# Mutations in a minibinder for a Jenstvirus PSP1 C-terminal domain protein

The target is the PSP1 C-terminal domain-containing protein of Jenstvirus jenst.

Target sequence: MVNYIIGVKFDDCSYSKEYDFKYECEVIDIGIGDKVVVETRHGLQIATVKTVIRLAIGETYERATAWVIQKIDMTTHNRRKFREKEAKKLKARLEERRQQLEDSIVYNMLAQSDPEFAKLLSDYTRLVNS

Starting minibinder: MSVIDFMRENLKKFLKKKKKAKKEGKLDELKFKKKGKVDGGEIATIFYNPKKNELEGVLRDKNGKEKSTYTLELEKEQ

Folding the sequences together gives this model.
């Protein structure tokens, strides 16, 4: 087991104070930027990791008296949020393209059932693309 | 000043120097070593180990005997 000092901040303000917590593990699974649950006098709180310091064997740091409990695994949540954001973007693009193509679809359907309309559409298309 | 406080303070200085070296394309030349007195008359040293991409700290007592070693994780920059 390896002992670490984990420095955290409780909000995203760069001016906020950084607090030190103890952590023990065999292989470090907490990195800078991760969200962790920490033990405080006000109960369990969520904080963001800013500093990770590995201690020598048997060493302690008397200013850190409480513990990091667990890293919060944000992978599934982040993947879901990304998927939702991309789906909204794709839906907006589909709707925009649908509106652009609506008249063309109607014209093509009419041209399939009415030879006179088909000829007019063909003549117009050639004229515009010349 | 505790040994941990010394390490944190110099980590901040190192990160500024690393950012500058990255902008100049000189990361391969990056060097960093600091020494300072900490609580109890003990001497702390911190230096950059480019092979491991880590900061390493050493605490020595009043007689120069090594008491403790430390490793500080570095985040990769984008």
């Amino acid at each position: 087991m390896v002992n670490y000092i984990i420095g955290v901040k409780f909000d995203d303000c760069s001016y906020s104070k950084e607090y030190d917590f103890k952590y023990e593990c065999e292989v470090i699974d907490i990195g800078i930027g991760d969200k962790v649950v920490v033990e405080t006098r006000h109960g369990l709180q969520i904080a963001t990791v800013k500093t990770v310091i590995r201690l020598a064997i048997g060493e302690t740091y008397e200013r850190a008296t409480a513990w990091v409990i667990q890293k919060i695994d944000m992978t599934t949540h982040n993947r879901r949020k990304f998927r939702e954001k991309e789906a909204k973007k794709l839906k907006a693009r589909l709707e925009e393209r649908r509106q652009q193509l609506e008249d063309s679809i109607v014209y093509n359907m009419l041209a399939q059932s009415d030879p006179e309309f088909a000829k007019l559409l063909s003549d117009y298309t050639r004229l515009v693309n010349s | 000043m505790s040994v941990i406080d010394f390490m944190r303070e110099n980590l901040k200085k190192f990160l500024k120097k690393k950012k500058k070296a990255k902008k100049e394309g000189k990361l391969d030349e990056l060097k960093f070593k600091k020494k300072g007195k900490v609580d109890g008359g003990e001497i702390a040293t911190i230096f950059y180990n480019p092979k491991k991409n880590e900061l390493e700290g050493v605490l020595r007592d009043k007689n120069g005997k090594e008491k403790s070693t430390y490793t500080l994780e570095l985040e990769k920059e984008q």

All structures and binding effects are computed rather than measured, and they may be mistaken.

1. I4R, in the binder's first helix, is predicted to weaken binding. It replaces a branched hydrocarbon with a long cationic side chain. Neither the starting design nor the mutant docks reliably, so no contact can explain the loss, and the starting design remains the baseline.

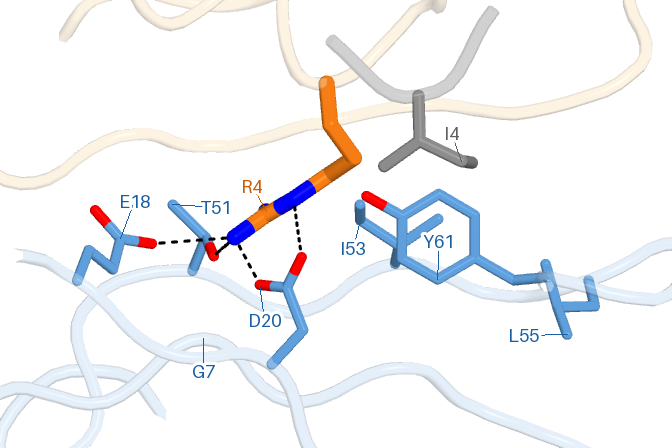
The I4R site near target Asp20, Ile53 and Tyr61, with the old side chain gray, the new one orange and target residues blue. Each close-up shows one of several predicted models, with close polar atoms joined by dashes; only those that persist from model to model count as bonds in the text.

2. With L72F, computed binding goes down. An aromatic ring replaces leucine in the binder's fourth strand, but the arrangement of the two proteins is still too uncertain to show why. Leu72 stays.

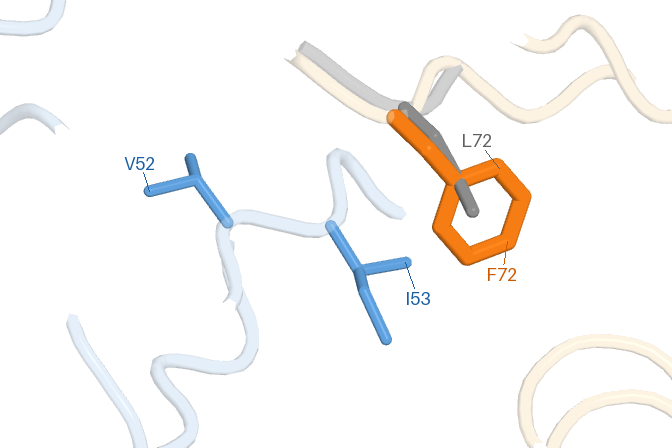
The L72F site with target Val52 and Ile53.

3. The pair I4A/Y70V is predicted to be damaging. It shrinks one side chain in the first helix and another in the fourth strand. With no dependable model of the complex, the loss cannot be assigned to either, and both are dropped.

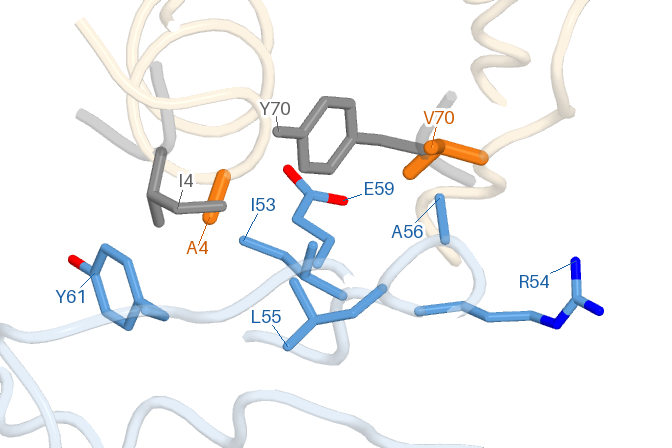
The I4A/Y70V sites with target Ile53, Leu55, Glu59 and Tyr61.

4. R8T lowers predicted affinity. The binder's first helix loses a long, positively charged side chain for a short polar one, while the binding mode remains unresolved. Arg8 is kept.

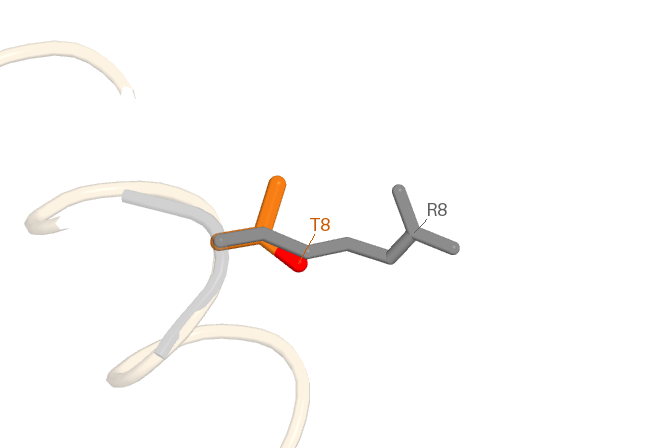
The R8T site, with the old binder laid onto the new pose and no target residue near enough to draw.

5. E73R leaves computed binding essentially unchanged. Reversing the charge in the loop just after the binder's fourth strand does not settle its placement on the target, and the baseline stands.

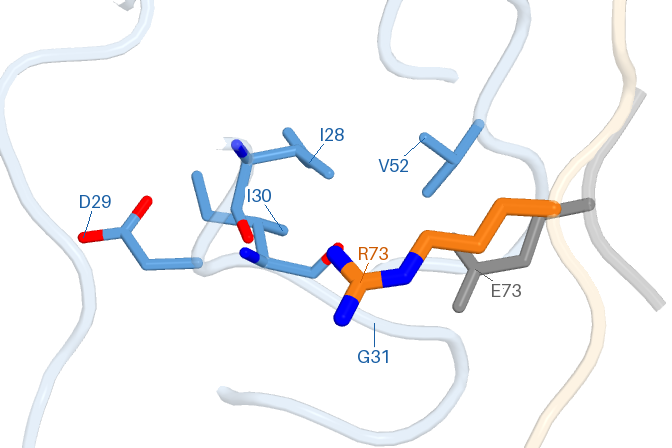
The E73R site with target Ile30, Gly31 and Val52.

6. After D5T, the modelled interaction gets weaker. The mutation removes a negative charge from the binder's first helix, but again no trustworthy contacts are available to interpret. Asp5 is retained.

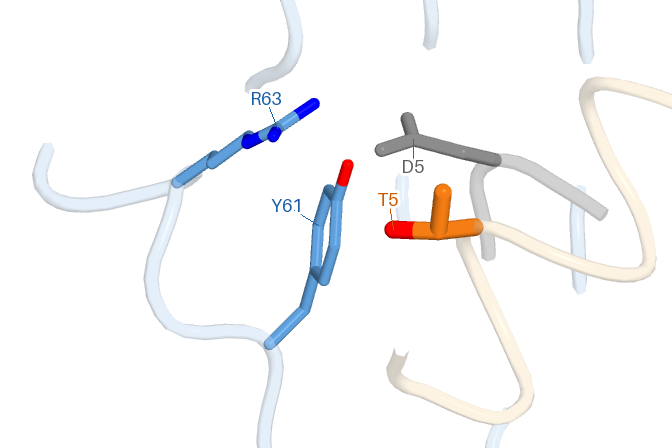
The D5T site with target Tyr61 and Arg63.

7. E73I is predicted to strengthen binding greatly. The previously uncertain complex now takes a defined form, in which binder Ile73 makes a backbone-to-backbone hydrogen bond with target Val52 and packs against it. Since arginine brought no benefit, the gain probably comes from a nonpolar side chain beside the valine rather than simply from removing the acid. This design becomes the baseline.

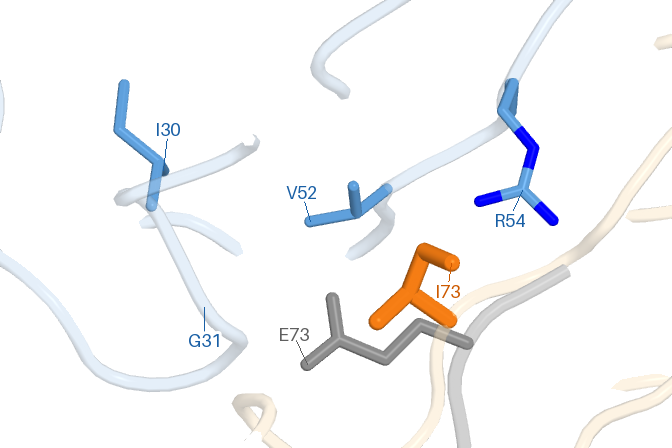
The E73I site with target Ile30, Gly31, Val52 and Arg54.

8. Predicted affinity increases with L72V. Binder Val72, like the leucine before it, only grazes target Val52 and Ile53, while binder Ile4 gains packing against target Ile5. The local contacts therefore explain little. A compact, beta-branched residue may suit the strand and let the helix settle closer, which would agree with the poor showing of phenylalanine in step 2. The mutation is carried forward.

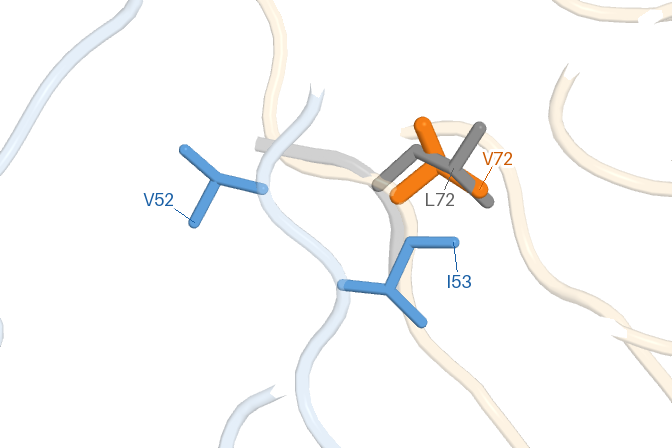
The L72V site with target Val52 and Ile53.

9. D5W/R8Q is predicted to be tolerated, with no clear gain. Binder Asp5 lay near the like charge of target Asp20, whereas Trp5 makes no lasting contact. Binder Arg8 formed salt bridges with target Glu18 and Asp20; Gln8 hydrogen-bonds to both and to Thr51. Those bonds, or relief of the repulsion, may offset the lost bridges, but the effects cannot be separated. The baseline is unchanged.

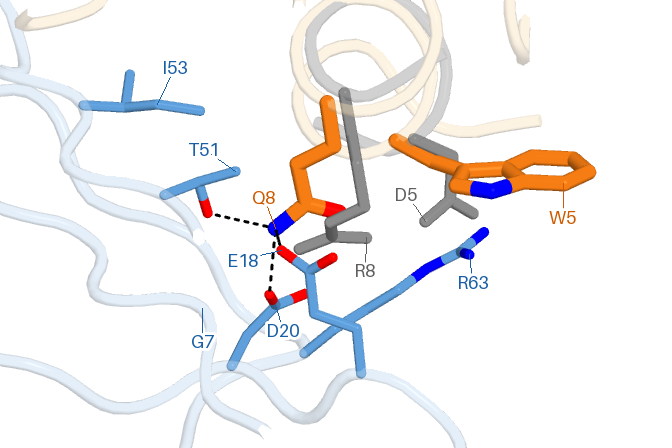
The D5W/R8Q sites with target Glu18, Asp20, Thr51 and Arg63.

10. Computed binding goes down with T71M, in the binder's fourth strand. Thr71 engages target Arg54 through a backbone hydrogen bond, a side-chain hydrogen bond and packing. Methionine, lacking the hydroxyl, loses the side-chain bond, and the salt bridge from binder Glu54 to the same arginine also disappears. This weaker hold on target Arg54 plausibly outweighs new contacts with target Glu59 and Arg63. Thr71 stays.

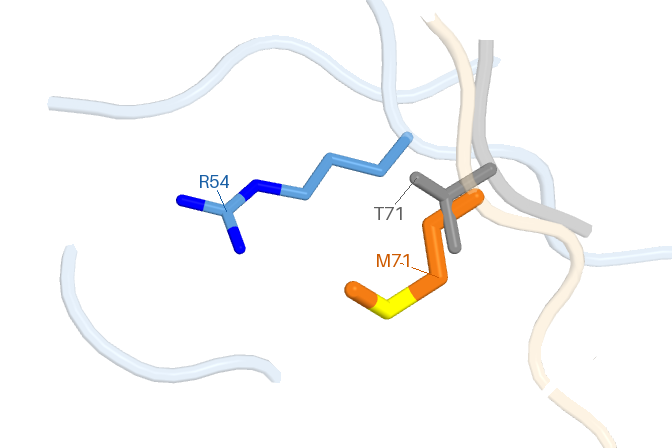
The T71M site with target Arg54.

11. I4F/I73K is predicted to be severely damaging. Binder Phe4 keeps the isoleucine's packing against target Ile5, Ile53 and Tyr61 and adds Leu55, while binder Lys73 preserves both contacts with target Val52. Binder Ser2, however, loses its hydrogen bond to target Tyr61 and its contact with Arg63. These changes hardly explain so large a fall. The ring may displace the start of the helix, or the charge may sit badly beside the valine, but neither mutation is isolated. Both are discarded.

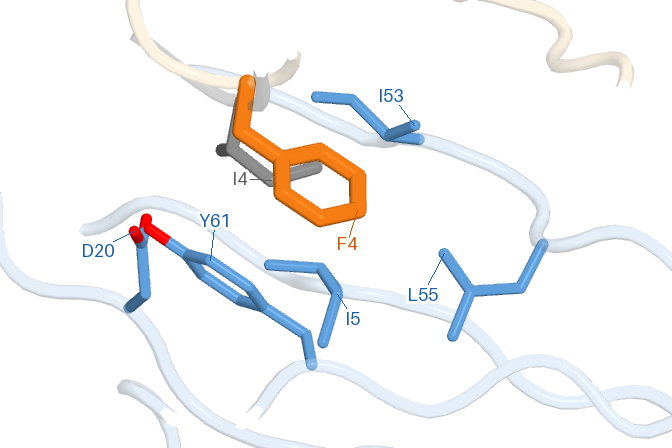
The I4F site with target Ile5, Ile53, Leu55 and Tyr61.

12. L11I makes the modelled interaction weaker. Binder Leu11 only brushes target Thr51, whereas Ile11 packs against both Thr51 and Ile53, so closer contact brings no benefit here. Beta-branching may be unfavorable in this helix, and the salt bridge between binder Glu54 and target Arg54 is also lost. The baseline keeps leucine.

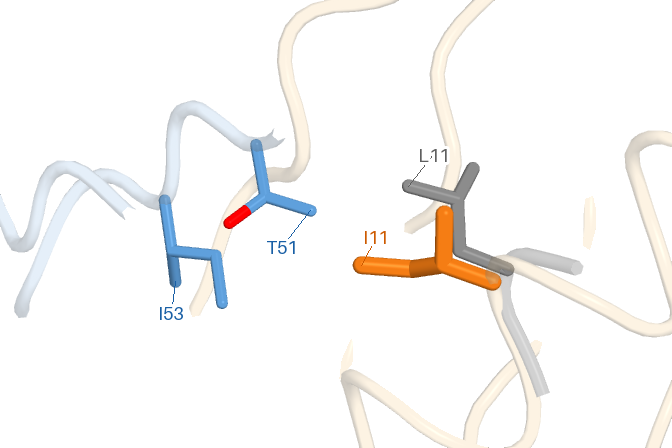
The L11I site with target Thr51 and Ile53.

13. L11A has little effect on predicted affinity. Alanine gives up the binder's marginal contact with target Thr51, which suggests that the contact contributes little. Leucine and alanine both favor helices, so this result fits the idea that isoleucine's shape was the problem. The mutation is not adopted.

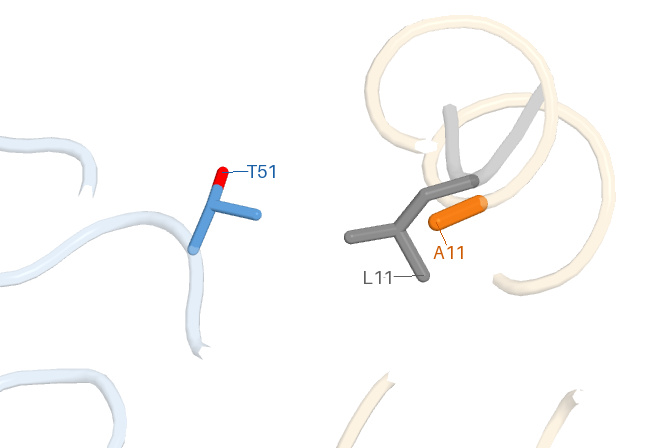
The L11A site with target Thr51.

14. K12R/L15Q, in the binder's first helix, is predicted to be advantageous. Neither original residue contacted the target consistently. Binder Arg12 now forms a salt bridge with target Glu18, hydrogen-bonds to Thr51 and the backbone of Lys50, and packs against Lys50; binder Gln15 just reaches target Ile32. Elsewhere, target Arg63 swaps its salt bridge from binder Asp39 to Asp5, and binder Glu54 loses its bridge to target Arg54. Arginine's guanidinium group can serve several partners at once and is a plausible source of the gain, although neither mutation is tested alone. Both enter the baseline.

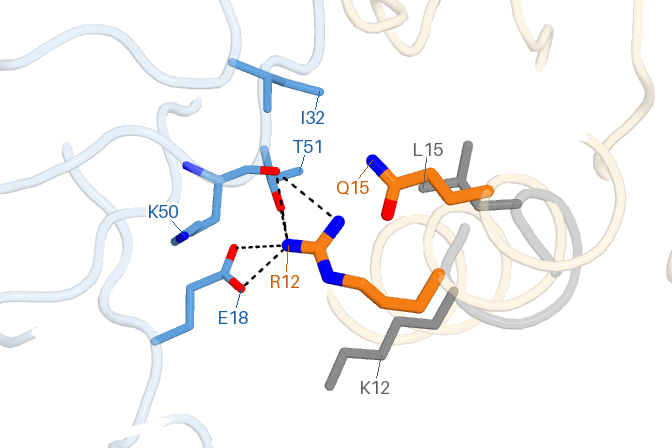
The K12R/L15Q sites with target Glu18, Ile32, Lys50 and Thr51.

15. With R8K/K52T, computed binding holds roughly steady. Binder Lys8 maintains the salt bridges to target Glu18 and Asp20 and adds packing against Thr51, so either long cation appears adequate. Binder position 52, in a loop, makes no persistent target contact as lysine or threonine. The baseline stands.

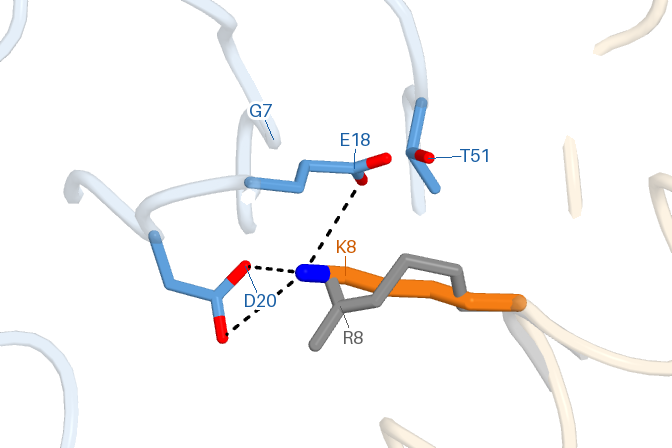
The R8K site with target Glu18, Asp20 and Thr51.

16. R8Y is predicted to weaken binding. Binder Tyr8 hydrogen-bonds to target Asp20 and packs against Asp20, Thr51, Ile53 and Tyr61, but it forms neither salt bridge and abandons Glu18. Binder Ile4 also shifts from target Ile5 and Ile53 toward Leu55, and binder Ser2 loses its hydrogen bond to target Tyr61. The ring probably crowds the neighboring hydrophobic contacts while serving the acidic pair less well than arginine, lysine or glutamine. Arg8 is retained.

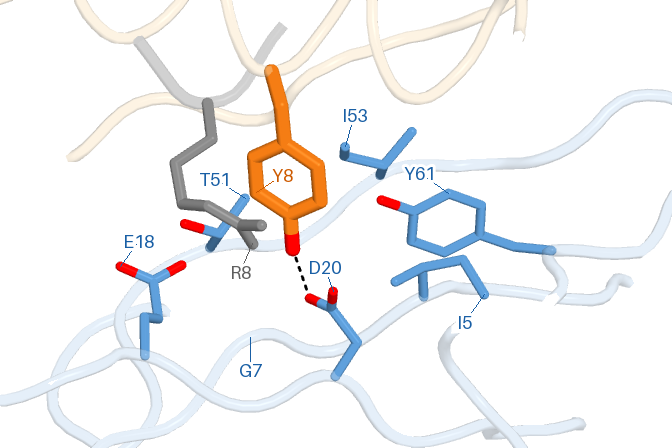
The R8Y site with target Glu18, Asp20, Thr51, Ile53 and Tyr61.

The best design is the baseline from step 14, which carries K12R/L15Q/L72V/E73I. It has a confidently modelled interface and far stronger predicted binding than the starting design.

Final minibinder: MSVIDFMRENLRKFQKKKKKAKKEGKLDELKFKKKGKVDGGEIATIFYNPKKNELEGVLRDKNGKEKSTYTVILEKEQ

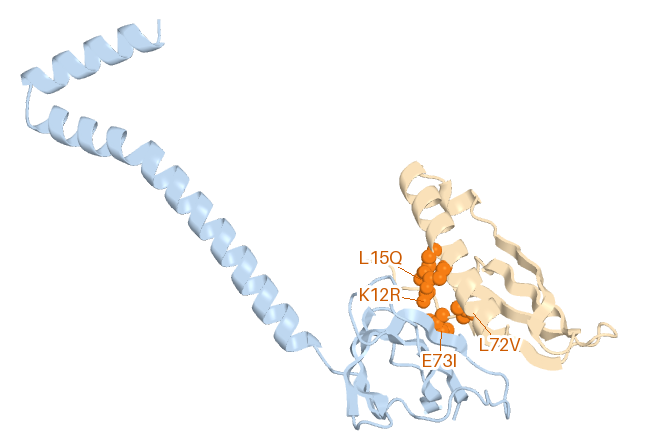
The final complex, with the target pale blue, the binder pale orange and side chains that differ from the start as orange spheres.

Against this target, the predictions favor a binder strand that pairs its backbone with target Val52, Arg54 and Ala56, here through binder residues 73, 71 and 69. Along this stretch they favor a nonpolar isoleucine at 73, the source of the largest gain, a compact valine at 72 and a threonine at 71 whose hydroxyl can bond to target Arg54. Binder Tyr70 covers target Ile53 and Leu55 and hydrogen-bonds to Glu59, although it is never varied alone.

On the binder's helix, the predictions favor keeping Ile4 against target Ile5, Ile53 and Tyr61. Position 8 suits a long, flexible hydrogen-bond donor that reaches target Glu18 and Asp20: arginine or, in paired mutations, lysine or glutamine. Arginine at 12, introduced with Gln15, extends this polar network to the backbone of target Lys50 and to Thr51. Position 11 accepts leucine or alanine.

The predictions argue against a charged residue at binder position 73, aromatic rings at 8 or 72, methionine at 71, isoleucine at 11 and, less certainly, replacing Ile4. Added packing is not enough by itself, since several mutations touch more of the target yet lower computed binding.